Designing an antibody against a DUF7674 protein

The surface this antibody Fv covers is almost entirely helical, mixing acidic side chains with hydrophobic patches and an arginine flanked by aromatic residues. It belongs to a DUF7674 domain-containing protein from Paenibacillaceae. All structures and binding effects here are computed, not measured.

Target sequence: MDYEELINYLLIQFPSLKEEYLENEHMHGLPHCVYETILVPEIEVWCKTKNDNNLVKLSDFLEELLLSDDSKIKEVVNVSVLEPIVLGSKDIIPYLSRHLHEVSQQELDYWQKRYSINDN

Starting antibody: VH: EVKLVESGEGLVKPGGSLKLSCAASGFTLGSYFMSWVRQTPEKRLDWVAYISTGGSRTYYADTVKGRFTISRDNARNTLYLQMSSLKSEDTAMYYCTRENIIGEKRYFDVWGTGTTVTVSS VL: DIVMTQSQKFMSTSVGDRVSVTCKASQNIEDDLAWYQQKSGQSPKVVIYSASTRYSGVPDRFTGSGSGTDFTLTISNVQSEDLAEYFCHQGFIIPSTFGGGTKLEIK

Predicted starting complex, target first:
């Protein structure tokens, strides 16, 4: 899978996101925009409503992307998913971390340390 | 050719308002994180505001928070900075800047030509 | 906020010389450090990113070094067109911050 497939792959894994994507034509073809604007708010909702089924799917999805050889794919996850969560949705991190696999959790921990007031 | 061109220069009184525009050409604006950076008369560079690719997240320097609004219109390939409640310390050359991210490391790889804002009584 | 310090505001050199511009960060920024060159009347332009990587088209006489908190831009075989102000910049965290600048003059 390569960078140009990121949007399609997201919508295949999470079909419920398709309606918002289609309604927002300015995002078409822009993976950073789609992941930050559409996926991140849904992660917040899934954590707050304890939607474990979607969080398990999310954890597998993020881990697969972060194991990619394509640095542009890893950049989307890090900069347009994990960093925004650390900057703006810190309250969901304990619950989200219960589901994350090893690489995803390491990257989230890195961003928390990078922005930490006290390193925890 | 990749270019950023700012417009909206002005001389305003304290408390006034001004809107800056930045036209991007040679690349798709929506693919990039964007910032405004200003250079004071003393030549100090100050980051002013940052906006994510789709505009869903914005961040501001403490000195402008509540007074300035960064926005983007990706369909028109244009970035904006709405400035209000202007102060004399806002006097600067304003640059729009494109962020490049390589390995989660950020730098400004394209700078605009700059537009001057002067706030004086 | 991360404070970026360039302790020398002015440096004088001659064509053919080697000069080093230093920058210190108030905390560890890994290698998330860029150097910008600004010639009189022009916008800044990136010269070095990731502490040591030259931006496309930058002559190999420009080298960046350092990591963590201490960074150096070295210009070997200085040319007259290198007359400029040089700023360091951290993109490690928001808000990103700049050093105060070092103006290089050619005697």
């Amino acid at each position: 899978m390569d960078y140009e497939e990121l949007i399609n792959y997201l919508l295949i894994q999470f079909p419920s996101l398709k309606e918002e994507y289609l309604e927002n034509e300015h995002m078409h073809g822009l993976p950073h925009c789609v992941y930050e604007t559409i996926l991140v708010p849904e992660i917040e909702v899934w954590c707050k409503t304890k939607n474990d089924n979607n969080l398990v799917k999310l954890s597998d999805f993020l881990e697969e992307l972060l194991l990619s050889d394509d640095s542009k794919i890893k950049e989307v996850v890090n900069v347009s998913v994990l960093e925004p969560i650390v900057l703006g949705s810190k309250d969901i991190i304990p619950y989200l971390s219960r589901h994350l696999h090893e690489v995803s959790q390491q990257e989230l921990d890195y961003w928390q340390k990078r922005y930490s007031i006290n390193d925890n | 050719e990749v270019k950023l061109v700012e417009s909206g220069e002005g001389l305003v009184k304290p408390g006034g308002s001004l809107k800056l525009s930045c036209a991007a050409s040679g690349f798709t604006l929506g693919s990039y994180f964007m910032s405004w950076v200003r250079q004071t008369p003393e030549k100090r560079l100050d980051w002013v505001a940052y906006i994510s690719t789709g505009g869903s997240r914005t961040y501001y320097a403490d000195t402008v928070k509540g007074r300035f609004t960064i926005s983007r219109d990706n369909a028109r390939n244009t970035l904006y900075l709405q400035m209000s409640s202007l102060k004399s310390e806002d006097t600067a050359m304003y640059y729009c800047t494109r962020e490049n991210i390589i390995g989660e490391k950020r730098y400004f790889d394209v700078w605009g030509t700059g537009t001057t804002v002067t706030v004086s009584s | 906020d991360i404070v970026m310090t360039q302790s020398q505001k002015f440096m004088s050199t001659s064509v053919g010389d080697r000069v080093s511009v230093t920058c210190k960060a108030s905390q560890n920024i890994e290698d998330d450090l860029a150097w910008y060159q600004q010639k009189s009347g022009q916008s800044p332009k990136v010269v070095i990113y990731s502490a040591s990587t030259r931006y496309s088209g930058v002559p190999d006489r420009f080298t960046g070094s350092g990591s963590g908190t201490d960074f150096t831009l070295t210009i070997s075989n200085v040319q007259s067109e290198d007359l400029a102000e040089y700023f360091c910049h951290q993109g490690f965290i928001i808000p990103s911050t700049f050093g105060g600048g070092t103006k290089l003059e050619i005697k």

HC and LC mark the antibody's heavy and light chains, and residues without either label belong to the target. Numbering is sequential along each chain. Each step mutates the parent, meaning the best design so far.

Problem 1. What does LC I93L do in CDR-L3?

Solution. Predicted affinity is about the same, so the parent stays. Leucine rests against target R114 and Y115 as isoleucine does, suggesting that either shape fits.

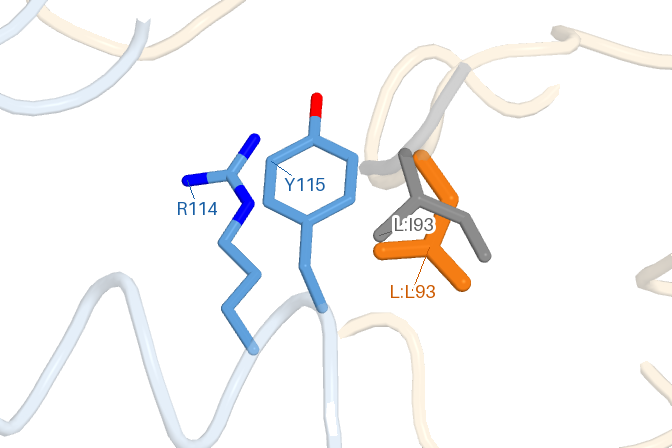
LC I93L beside target R114 and Y115, with the old side chain gray, the new one orange and target residues blue. These views use one predicted model apiece and draw its polar contacts as dashes; a bond that most other predictions lack is treated as absent in the text.

Problem 2. How does HC S56M fare in CDR-H2?

Solution. Computed binding holds roughly steady, and the mutation is not kept. Serine lies against target T37, while methionine also reaches E36, to no evident benefit.

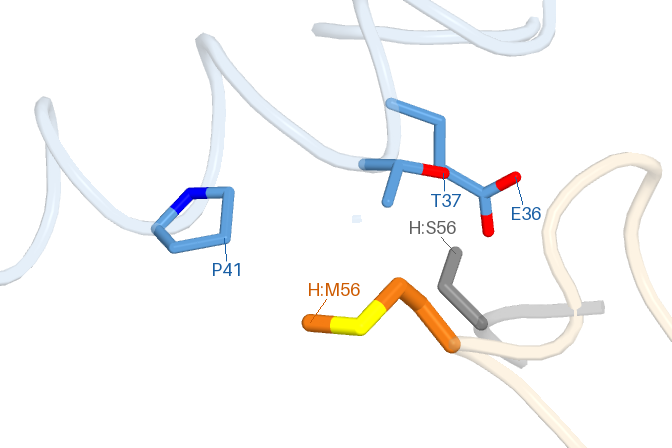
HC S56M with target E36, T37 and P41.

Problem 3. What follows from HC F33D in CDR-H1?

Solution. The predicted loss is large. The parent's phenylalanine sits against target H32 and V79, whereas the mutant antibody cannot be placed reliably. Aspartate probably sacrifices nonpolar contact while bringing negative charge toward an acidic surface.

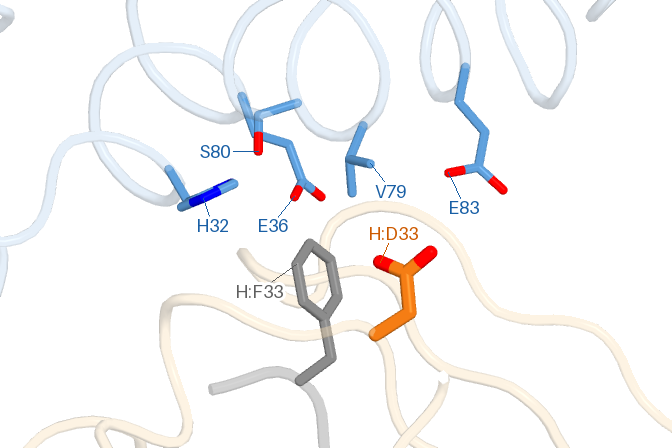
HC F33D with target H32, E36, V79 and E83.

Problem 4. How does HC S31A/I101V compare with the parent?

Solution. It outperforms the parent in silico, and both mutations carry forward. HC residue 31 only grazes target L30, as either serine or alanine. In CDR-H3, isoleucine's packing against target V79 gives way to valine's light contact with E75 and V79. These contacts do not explain the gain.

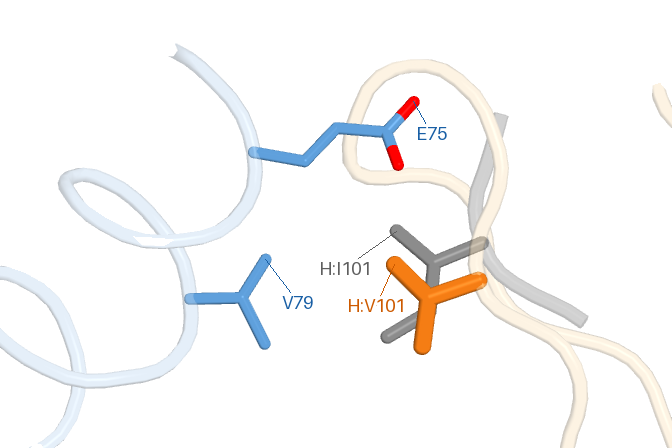
HC I101V with target E75 and V79.

Problem 5. What happens with the reversal HC V101I?

Solution. Predicted affinity decreases, so valine stays. Isoleucine restores the closer contact with target V79, yet the smaller side chain is preferred. Because HC A31 is unchanged, this step shows that valine itself contributes.

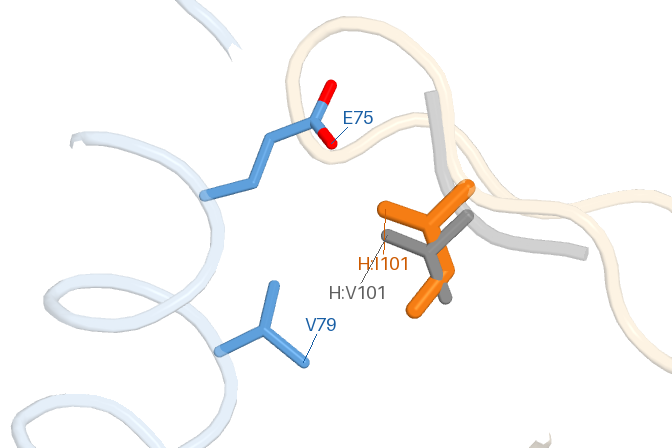
HC V101I with target E75 and V79.

Problem 6. What is the effect of LC F92L/I93L?

Solution. Computed binding goes down sharply. LC L92 keeps the packing and backbone hydrogen bond with target R114, but LC L93 lacks the parent's contact with N118. Elsewhere, LC E30 no longer lies against target Y110, and HC E104 nears the like-charged E107. LC I93L was neutral in the starting design, so suspicion falls on losing the aromatic ring, though that change is not isolated.

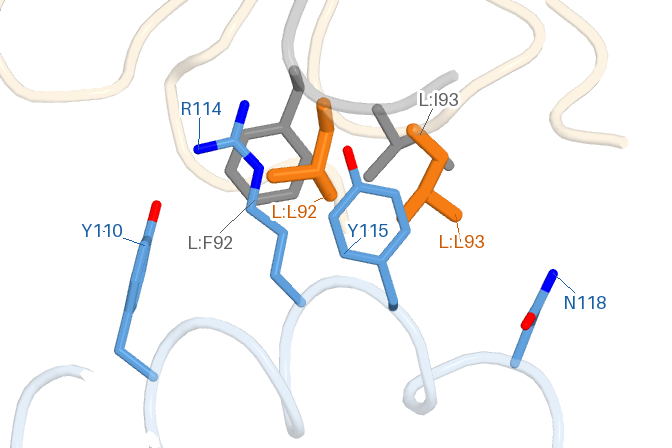
LC F92L/I93L with target Y110, R114, Y115 and N118.

Problem 7. What does HC G103Y do in CDR-H3?

Solution. Predicted affinity is essentially unchanged, and glycine stays. Tyrosine adds contact with target S71 and retains the hydrogen bond to E75, which comes from the backbone and needs no side chain.

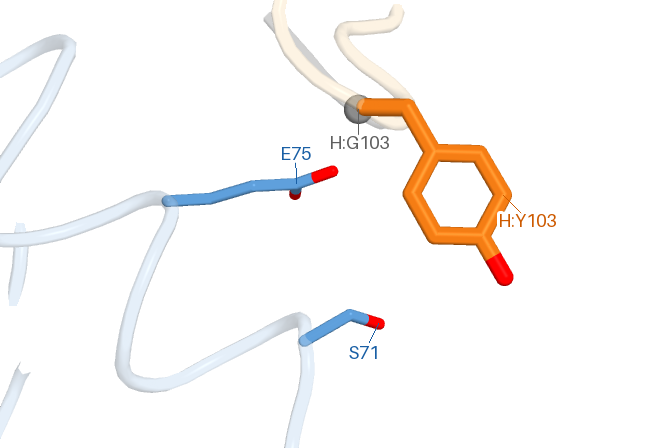
HC G103Y with target S71 and E75.

Problem 8. How does HC S52E/T53G fare?

Solution. It underperforms badly in silico, with no dependable model of the complex. In the parent, HC S52 hydrogen-bonds to target E36, while HC T53 touches C33 and bonds to its backbone. Glutamate may repel E36, and glycine removes threonine's side chain, so either could be responsible.

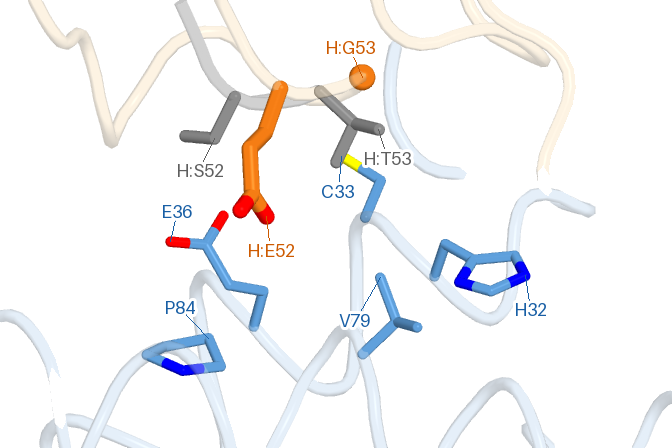
HC S52E/T53G with target H32, C33 and E36.

Problem 9. What follows from HC E104T in CDR-H3?

Solution. Predicted affinity increases, making this the new parent. Threonine gives up glutamate's hydrogen bond to target N78 but still nestles against N78 and W111 and keeps the backbone bond to R114. It adds contact with Y110 and another hydrogen bond to R114, while HC R106 settles against target V79. A compact, neutral side chain seems to suit this partly aromatic site.

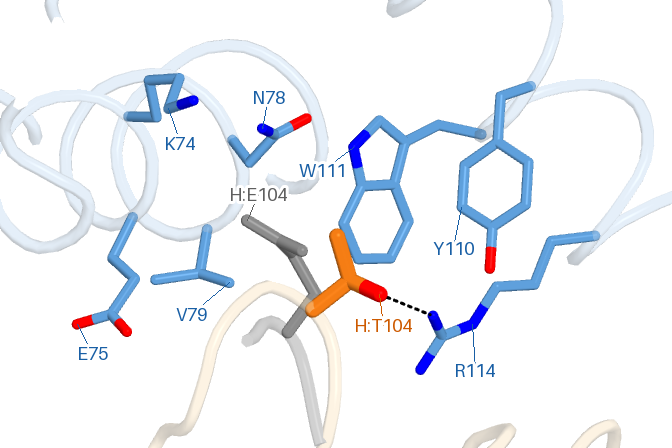
HC E104T with target N78, Y110, W111 and R114.

Problem 10. What happens with HC G54I and LC I94R?

Solution. Predicted affinity is much lower. HC I54 meets target T37 but loses glycine's backbone hydrogen bond to E36. HC T53 loses its hold on target H32 and C33, as does HC T28 on L30. LC I94 skims target L87 and Y115, and its replacement skims only Y115. A disturbed CDR-H2 is a plausible cause, but the mutations are not separated.

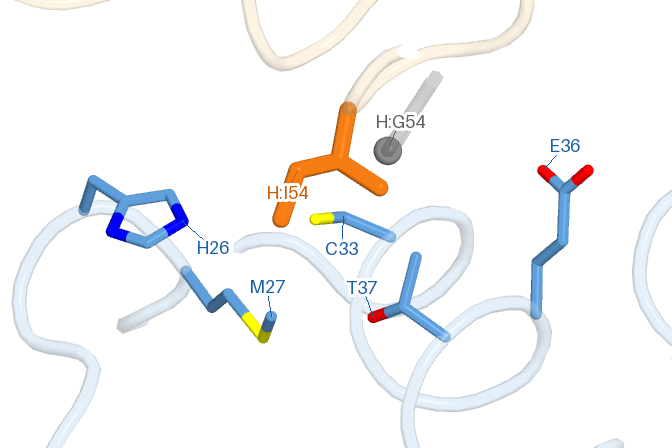
HC G54I with target C33, E36 and T37.

Problem 11. What is the effect of HC G103R with LC F92Y?

Solution. The pair brings a predicted loss. Both positions keep their contacts, with target E75 and R114 respectively. Nearby, HC T104 gains a backbone bond to E75 but loses packing against Y110, and HC V101 loosens from V79. These indirect shifts may account for the result.

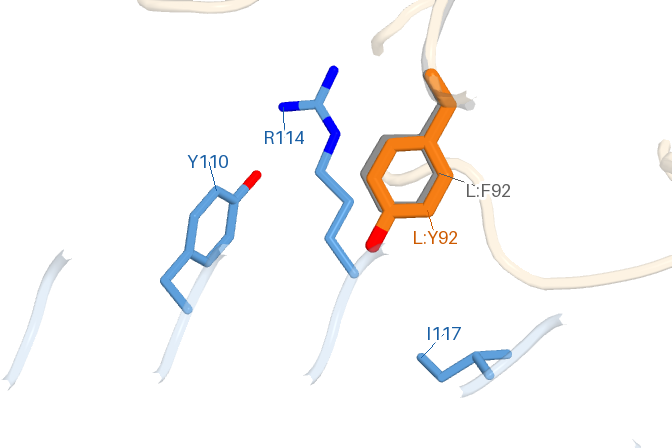
LC F92Y with target Y110, R114 and I117.

Problem 12. How do HC Y59L and LC G91L fare together?

Solution. Computed binding goes up, and both join the parent. HC L59 covers target L87 as tyrosine did, while LC L91 turns a glancing contact with R114 into a backbone hydrogen bond. The backbones of HC T53, G55 and S56 now bond to target E36. This may outweigh losing the HC T104 side-chain bond to R114 and the LC E30 contact with Y110. Neither mutation can be credited alone.

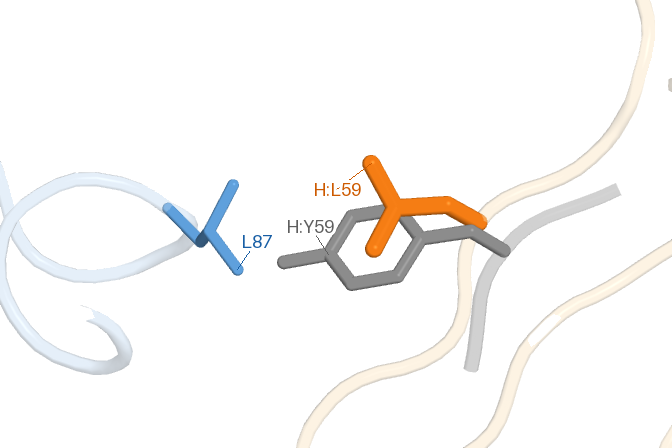
HC Y59L with target L87.

Problem 13. What does HC G30Y/R106W do?

Solution. Predicted affinity decreases steeply, and the binding geometry becomes uncertain. The parent's HC G30 brushes target L30 and C33, and HC R106 forms a salt bridge with E83. Tryptophan cannot replace that charge pairing, and either bulky ring may crowd the interface.

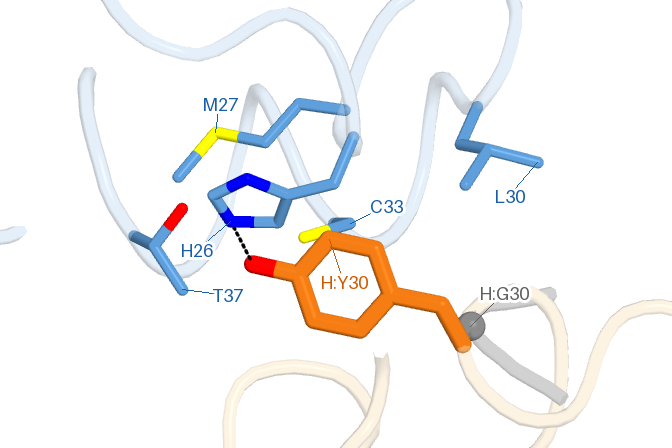
HC G30Y with target H26, L30 and C33.

Problem 14. What follows from HC S52G with LC P95L?

Solution. The variant underperforms in silico. Glycine lacks the hydroxyl that bonds to target E36, and the HC G55 and S56 backbones also release E36. LC L95 loses proline's faint contact with target N118. Regained contacts with R114, Y110 and Y115 apparently do not compensate.

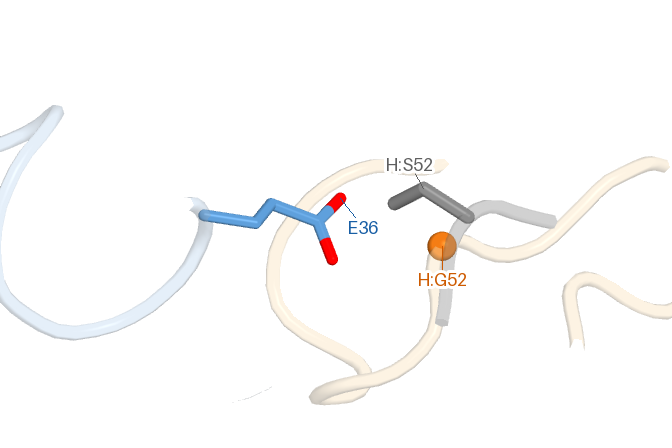
HC S52G with target E36.

Problem 15. How does HC A31Y/T104Y compare with the parent?

Solution. Its predicted affinity is far lower. HC Y31 lies against target L30 and P31, where alanine only grazed L30. HC Y104 keeps target N78 and Y110 and reaches E107, but loses W111 and the backbone bond to R114. The ring may be too large for threonine's niche, although either mutation could contribute.

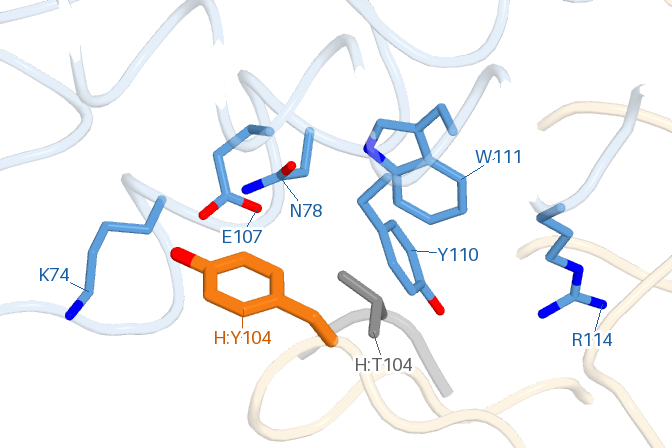
HC T104Y with target N78, E107, Y110, W111 and R114.

Problem 16. What happens with HC V101H/T104D?

Solution. A large predicted loss results. HC H101 touches target E75 as well as V79. HC D104 keeps W111 and the backbone bond to R114, adding a salt bridge to R114 and a hydrogen bond to Y110, but no longer packs against N78 or Y110. Histidine's bulk or the cost of burying a charge may outweigh the new polar contacts.

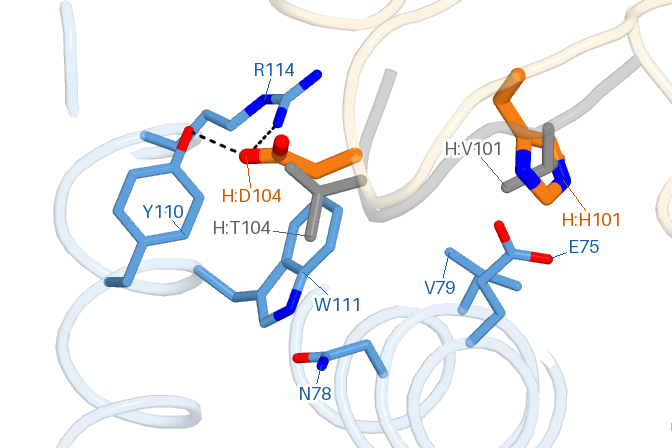
HC V101H/T104D with target E75, V79, Y110, W111 and R114.

Problem 17. What is the effect of HC G54L with LC L91I?

Solution. Computed binding goes down steeply, and no trustworthy arrangement emerges. In the parent, these positions make backbone hydrogen bonds to target E36 and R114 respectively. Together with step 10, this hints that the CDR-H2 turn needs glycine, though both steps include a second mutation.

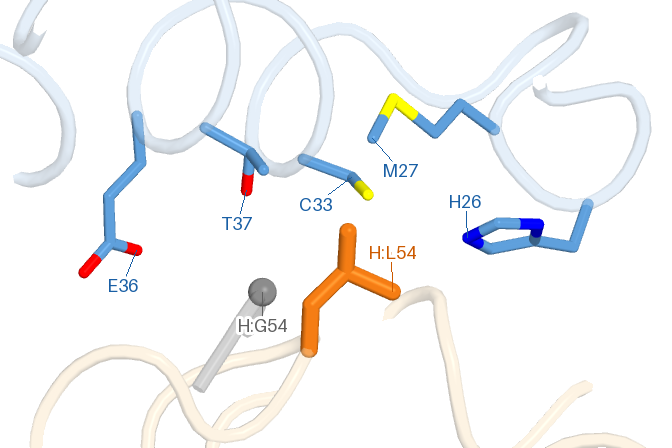
HC G54L with target C33, E36 and T37.

The best design comes from step 12 and carries HC S31A/Y59L/I101V/E104T and LC G91L. Its predicted affinity is far higher than the starting antibody's, and its interface is modelled with confidence.

Final antibody: VH: EVKLVESGEGLVKPGGSLKLSCAASGFTLGAYFMSWVRQTPEKRLDWVAYISTGGSRTLYADTVKGRFTISRDNARNTLYLQMSSLKSEDTAMYYCTRENVIGTKRYFDVWGTGTTVTVSS VL: DIVMTQSQKFMSTSVGDRVSVTCKASQNIEDDLAWYQQKSGQSPKVVIYSASTRYSGVPDRFTGSGSGTDFTLTISNVQSEDLAEYFCHQLFIIPSTFGGGTKLEIK

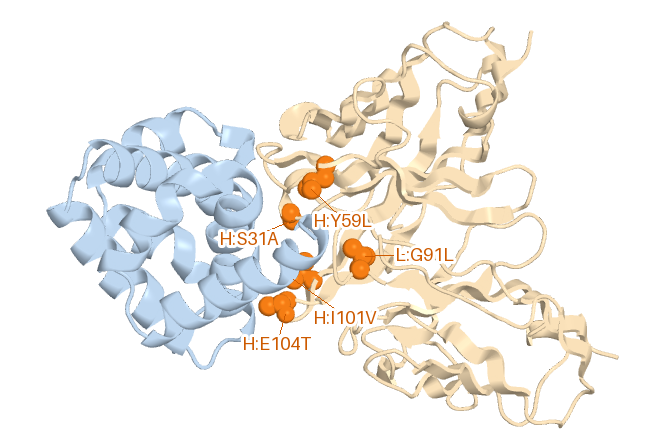
The final complex, with the target pale blue, the antibody pale orange and the mutated side chains as orange spheres.

Against this target, the predictions favor a CDR-H2 that surrounds E36 with small hydroxyl side chains and backbone hydrogen bonds, from HC S52 through S56. They retain arginines at HC 57 and 106, opposite target E44 and E83. Nonpolar residues cover the hydrophobic patches: aromatic HC F33 and compact HC V101 on target V79, and HC L59 on L87. At HC 104, threonine is the best residue tried against target N78, Y110 and W111. LC residues 91 to 94 hold target R114, I117 and N118 through backbone bonds and hydrophobic contact, probably best with phenylalanine at LC 92.

The predictions disfavor aspartate at HC 33 and isoleucine at HC 101. With less certainty, because the mutations come in pairs, they also argue against bulk at HC 54, tyrosine or aspartate at HC 104, and giving up the HC S52 hydroxyl or the HC R106 charge.